Interviewer: The target is a phage gp6-like head-tail connector protein from Aeromonadaceae: MLLITVAEAKAQCRIEPDEVDEDALLTGLIEAAISHIQSDINKPLVAVGEEGQVLTPALKLAALLLIGHWYTNREAVVTGTIATTLPLAYESLIHPYREIVVG

The starting binder is a nanobody: EVQLVESGGGVVQPGGSLRLSCAASGSIEDFLNVYWYRQAAGIERELIATILGSDETYYVDSVKGRFTISRDNSENTMYLQMNSLRAEDTGLYYCAALIKVRGRAEDYWGQGTLVTVSS

Co-folded model of the target and the binder:
């Protein structure tokens, strides 16, 4: 079950692959991004072959957007504002997956 | 201080190609996420392509296989190569980017460049 790896989060945040000082922070940001998206779409995110919403390329991009956004802003407001501002493109990527789509 | 400036728009025949450029002016530390949006008359601006700091790309279905987003970090410039253009691609094209300046990253928008696909 490889939803998003620390290596992928490092690439998004422009962190060198062998720099491990922030691995715990990145792991927390990955977990927070997954949790945020699950809440937004009101469905569990799951690995291929499980019941729930599979992490599609669009949803993976949305998660990486959140991780990078929170990482970049970690020094100023990270504790109080995780969900206050959303990055560009997030809404476009998430919208098709929300449960309340009627049409 | 930091501005994104689009160029490369114009009039082109269906089936033709255009390459849009978007350059960041000013002193920047990093050119992180880059996006292209487009807006047809009377319609909301829509995301059509993005490339993230991780170099992962995304395209909406209507442009996938025809458009290519890229960037040149040494020139602080991003590009949208548009091939096999259709009348439905007509609209105002905006670049946007998450740009890091003096330790802070913020989103910036260009002013837009017009693309008209007409026979």

Where do they meet?

Designer: All structures here are computed, and each outcome rests on a prediction model's rating of the interface, not on measurement. Numbering runs sequentially along each chain, without an antibody scheme.

The site is mostly helical. The binder's CDR1 and CDR2 loops meet a polar patch at target Gln12 and Arg14. Binder Tyr35, Leu47, Leu52 and Tyr58 cover a hydrophobic surface that includes target Leu61, Leu64, Leu65, Leu88, Ala89 and Leu93.

Interviewer: What does L52M in CDR2 do?

Designer: It gives a comparable predicted binder, so leucine stays. Methionine, also hydrophobic and similar in size, touches the same target residues: Gln12, Leu61, Leu64 and Leu65. Nearby, binder Ser54 loses its hold on Gln12, while a like-charge pairing of binder Glu56 with target Glu8 disappears.

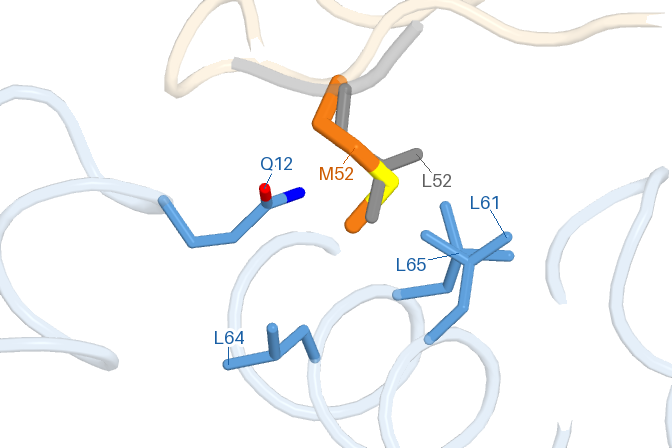
L52M, with the old side chain gray, the new one orange, and target Gln12, Leu61, Leu64 and Leu65 blue. The close-ups each come from a single predicted structure, whose polar contacts are dashed; a bond that most other predictions lack is treated as absent in the text.

Interviewer: And D107Y, in CDR3?

Designer: That variant is a poorer predicted binder. The aspartate rests against target Leu88. Tyrosine may be too bulky there, but its placement is too uncertain to tell.

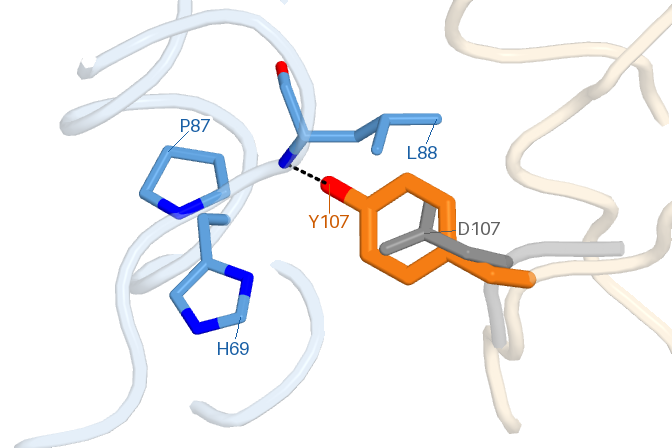
D107Y with target His69, Pro87 and Leu88.

Interviewer: What about Y58W, in CDR2?

Designer: It is a better predicted binder and becomes the running best. Both rings lie against target Ala58, Leu61 and Leu93. Since the partners are unchanged, the larger tryptophan probably covers this hydrophobic patch more fully.

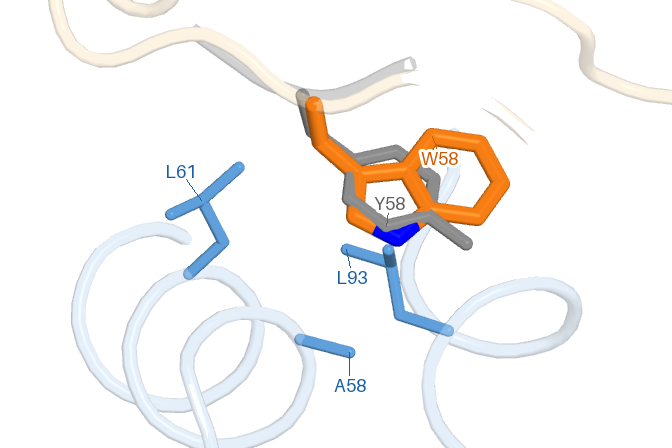
Y58W with target Ala58, Leu61 and Leu93.

Interviewer: How does N33R+G53A fare, across CDR1 and CDR2?

Designer: It is a far poorer predicted binder. In the running best, binder Asn33 hydrogen-bonds to target Gln12, and binder Gly53 makes a backbone hydrogen bond to target Arg14. Neither replacement can be placed reliably. A long, positive side chain near Arg14 is a plausible problem, but the mutations are not separated.

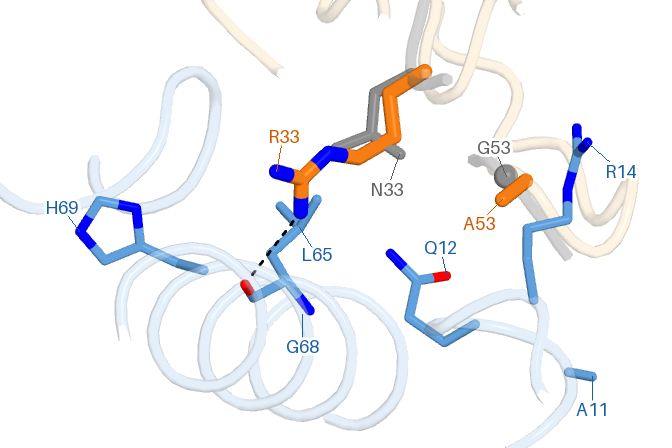
N33R+G53A with target Gln12, Arg14, Leu65 and His69.

Interviewer: And Y35R, in CDR1?

Designer: The result is a far poorer predicted binder. Tyrosine lies against target Leu88 and Ala89, whereas the arginine variant has no dependable pose. Trading an aromatic ring for a charge likely suits that nonpolar surface badly.

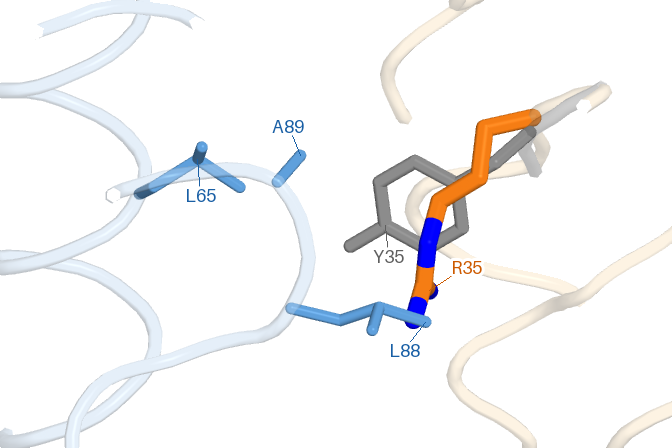
Y35R laid onto the earlier design's pose, with target Leu65, Leu88 and Ala89.

Interviewer: What happens with L52I+W58S, both in CDR2?

Designer: This too is a far poorer predicted binder, with an uncertain arrangement. The original pair covers target Leu61, Leu64, Leu65 and Leu93. Serine removes a broad ring, and isoleucine branches closer to the backbone than leucine, so either could spoil the fit.

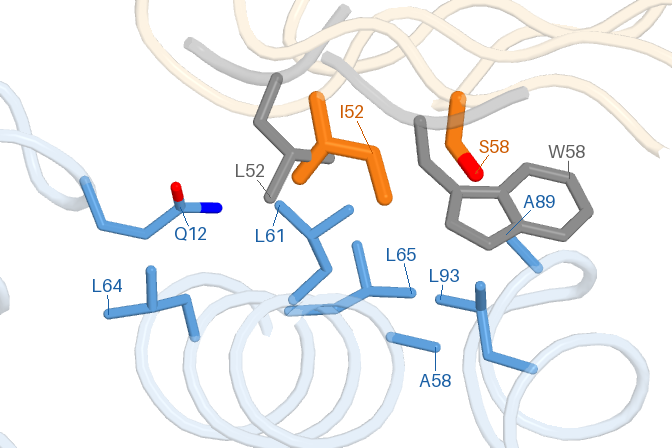
L52I+W58S with target Ala58, Leu61, Leu64, Leu65 and Leu93.

Interviewer: And G53F+S54D, in the same loop?

Designer: They make a far poorer predicted binder. Binder Gly53 and Ser54 form backbone hydrogen bonds to target Arg14 and Gln12 respectively, and the serine also touches target Ala11. The new contacts are unclear, but this close approach may not accommodate a large ring, an added charge, or both.

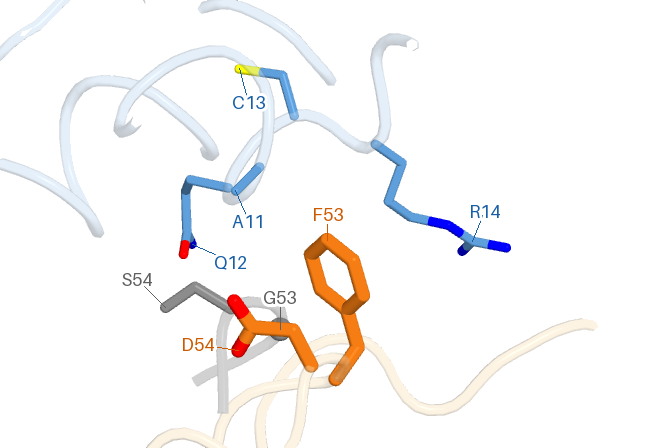
G53F+S54D with target Ala11, Gln12, Cys13 and Arg14.

Interviewer: What about L32Q+L52W, in CDR1 and CDR2?

Designer: Again the variant is a far poorer predicted binder, and its position is unresolved. Binder Leu32 normally leans on target Arg14, and binder Leu52 sits among the target's leucines. Glutamine offers less hydrophobic surface and tryptophan may crowd its neighbours, though neither can be singled out.

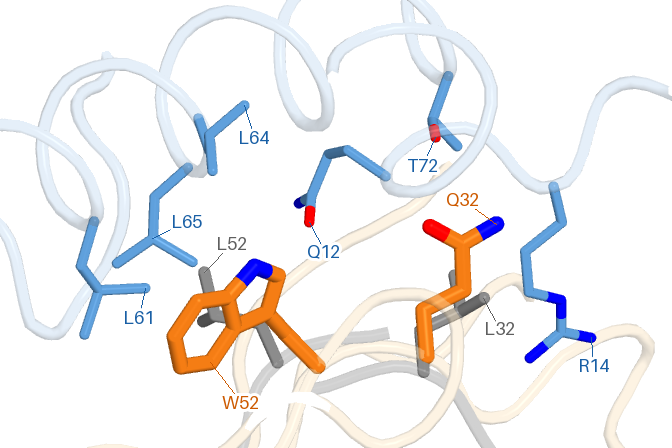
L32Q+L52W with target Arg14, Leu61, Leu64 and Leu65.

Interviewer: And L52Q+D107F, in CDR2 and CDR3?

Designer: That pair yields a far poorer predicted binder, with no trustworthy geometry. Glutamine would bring a polar amide to the target leucines that binder Leu52 covers. Phenylalanine, like tyrosine earlier, replaces the small aspartate beside target Leu88 with a ring. Both may contribute.

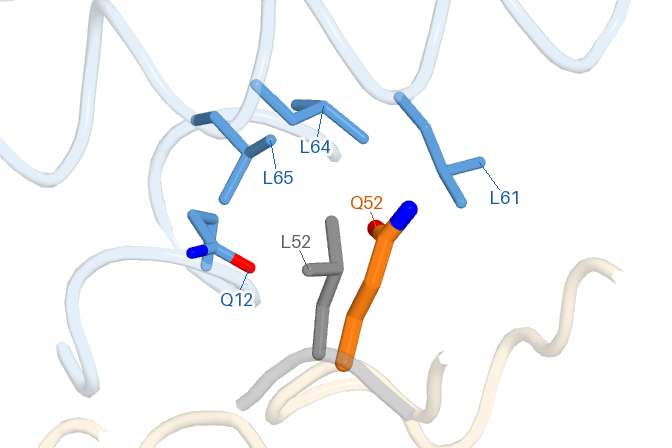
L52Q laid onto the earlier design's pose, with target Gln12, Leu61, Leu64 and Leu65.

Interviewer: What does D30E+L98F do, in CDR1 and CDR3?

Designer: It gives a better predicted binder, and both mutations join Y58W in the running best. Glutamate keeps the aspartate's salt bridge to target Arg14. Binder Leu98 has no consistent partner, but phenylalanine reaches target His69 and Thr72.

Binder Leu32 also gains contact with Thr72, and binder Asn33 and Tyr35 with target Leu65, although binder Phe31 loses its backbone hydrogen bond to Arg14. The new ring is a tempting explanation, but the longer acid may matter too.

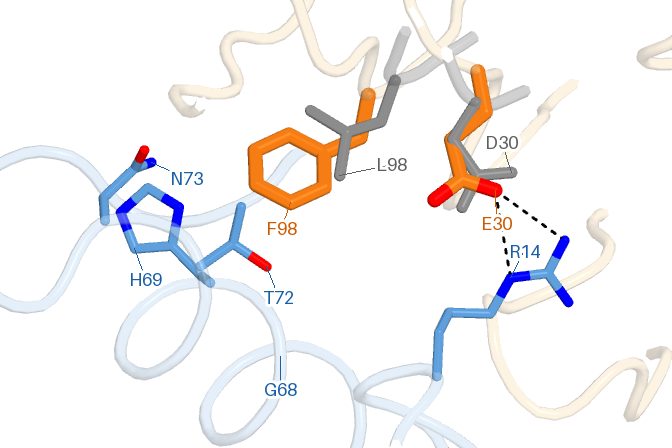
D30E+L98F with target Arg14, His69 and Thr72.

Interviewer: How about G53P, in CDR2?

Designer: This variant is a better predicted binder and is carried forward. Glycine's backbone hydrogen bonds to target Gln12 and Arg14 give way to proline resting against both. Binder Tyr37, Thr50 and Trp58 pick up target Leu88, Leu61 and Pro57 respectively. Meanwhile binder Leu52 loses touch with target Gln12 and Leu65, and binder Ser54 loses its backbone bond to Gln12. Proline restricts the backbone, so it may hold the loop in a shape whose packing outweighs those losses.

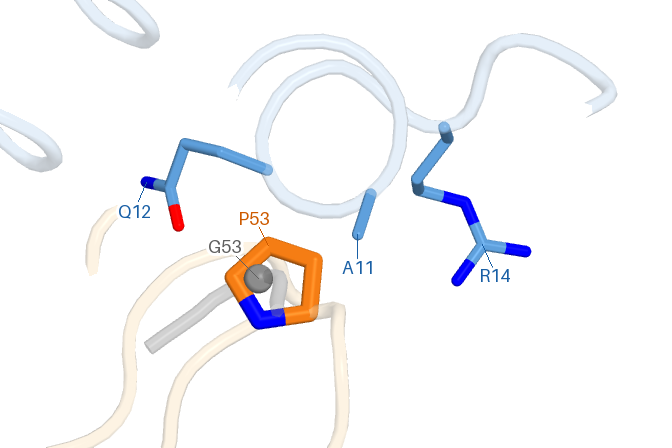
G53P with target Ala11, Gln12 and Arg14.

Interviewer: And A105L, in CDR3?

Designer: It is a far poorer predicted binder. Alanine's backbone hydrogen bond to target Asn73 is replaced by leucine touching target Thr72, and binder Tyr35 loses target Leu65. The larger side chain may push the loop away from its hydrogen-bonding position.

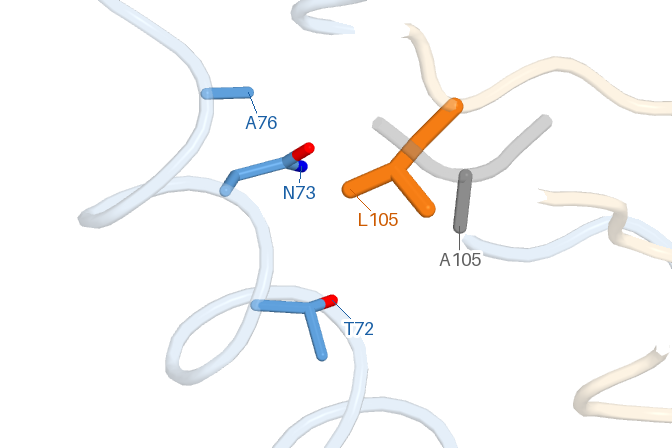
A105L with target Thr72, Asn73 and Ala76.

Interviewer: What comes of N33D+V34A, in CDR1?

Designer: The pair makes a better predicted binder, the new running best. Aspartate keeps asparagine's hydrogen bond to target Gln12 and its contact with target Leu65. Neither valine nor alanine at binder position 34 steadily touches the target. Binder Phe31 regains its backbone bond to target Arg14, and binder Lys100 reaches target Thr72. A negative charge may suit the surroundings of Arg14, or alanine may let the loop settle; the contacts do not decide it.

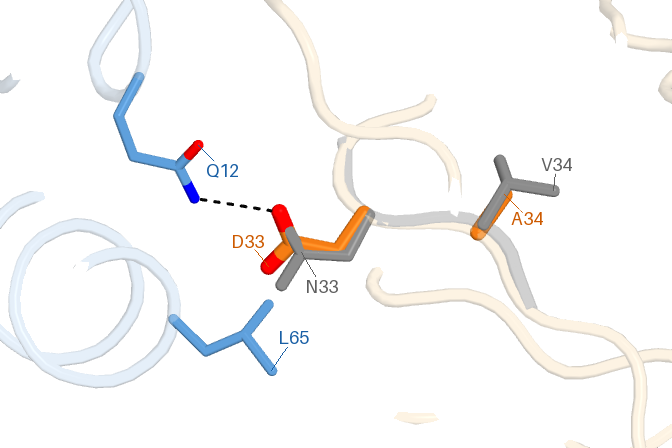
N33D+V34A with target Gln12 and Leu65.

Interviewer: And Y35V+D107A, in CDR1 and CDR3?

Designer: That is a far poorer predicted binder. Tyrosine spans target Leu65, Leu88 and Ala89, while valine reaches only Leu88. Alanine gives up the aspartate's hydrogen bond to the Leu88 backbone and only grazes that residue. New contacts, including a hydrogen bond from binder Tyr37 to target Ser92, apparently cannot offset shortening both side chains.

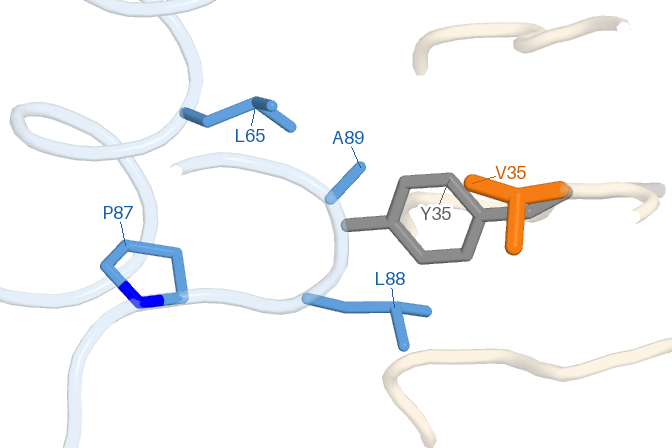
Y35V with target Leu65, Pro87, Leu88 and Ala89.

Interviewer: What about F98D, in CDR3?

Designer: It leaves a poorer predicted binder. The ring's contacts with target His69 and Thr72 vanish, and aspartate merely brushes target Pro87 and Leu88. Binder Asp107 also loses its hydrogen bond to the Leu88 backbone. This single mutation supports the idea that the ring is useful here.

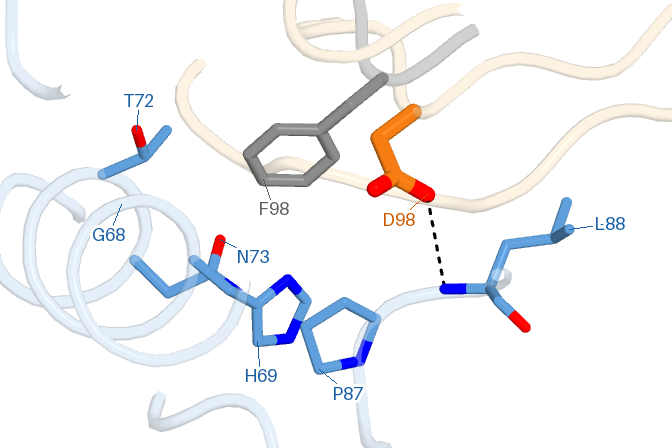
F98D with target His69, Thr72, Pro87 and Leu88.

Interviewer: And A96W+F98T, in the same loop?

Designer: Together they give a far poorer predicted binder. Tryptophan lies against target Leu88, which alanine hardly reaches, but threonine loses phenylalanine's contacts with target His69 and Thr72. Binder Tyr35, Leu47 and Leu52 also lose target Leu88, Ala89 and Leu64 respectively, suggesting that the pair disturbs the wider hydrophobic fit.

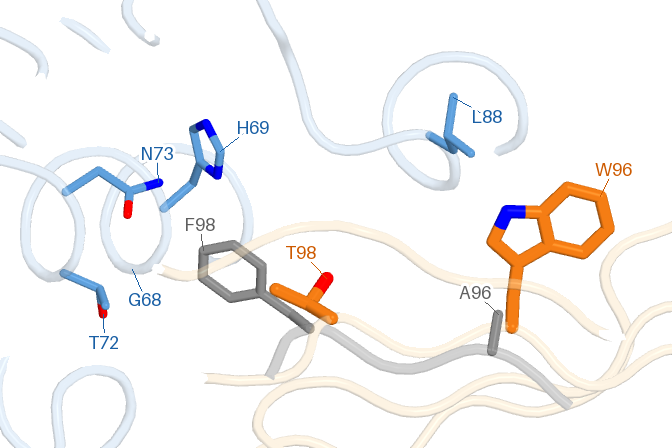
A96W+F98T with target His69, Thr72 and Leu88.

Interviewer: Which design is best overall?

Designer: The one carrying D30E+N33D+V34A+G53P+Y58W+L98F. It is a far better predicted binder than the start, with a confidently modelled interface: EVQLVESGGGVVQPGGSLRLSCAASGSIEEFLDAYWYRQAAGIERELIATILPSDETWYVDSVKGRFTISRDNSENTMYLQMNSLRAEDTGLYYCAAFIKVRGRAEDYWGQGTLVTVSS

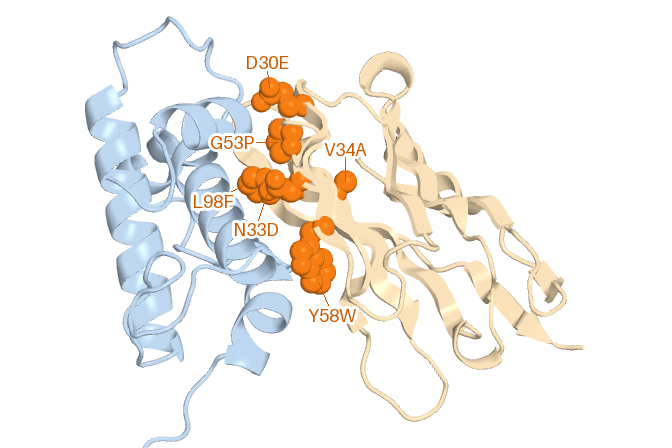
The whole final complex, with the target pale blue, the binder pale orange, and side chains that differ from the start as orange spheres.

Interviewer: So what does this target want from a binder?

Designer: The predictions favor broad hydrophobic cover for the target's leucines. That means binder Tyr35 over target Leu65 and Leu88, binder Trp58 over target Leu61 and Leu93, and a medium nonpolar side chain, leucine or methionine, at binder position 52.

Around target Gln12 and Arg14, they favor an acid at binder position 30, a small hydrogen-bonding residue at 33 and proline at 53. In CDR3, they favor Phe98 against target His69 and Thr72, a small Ala105 whose backbone reaches target Asn73, and Asp107 bonded to the backbone of target Leu88.

They disfavor arginine at binder position 35, aspartate at 98, and added bulk at 105 or 107. Polar or oversized residues at 52, serine at 58, and large residues at 33 or 53 also look risky, though that evidence comes only from paired mutations.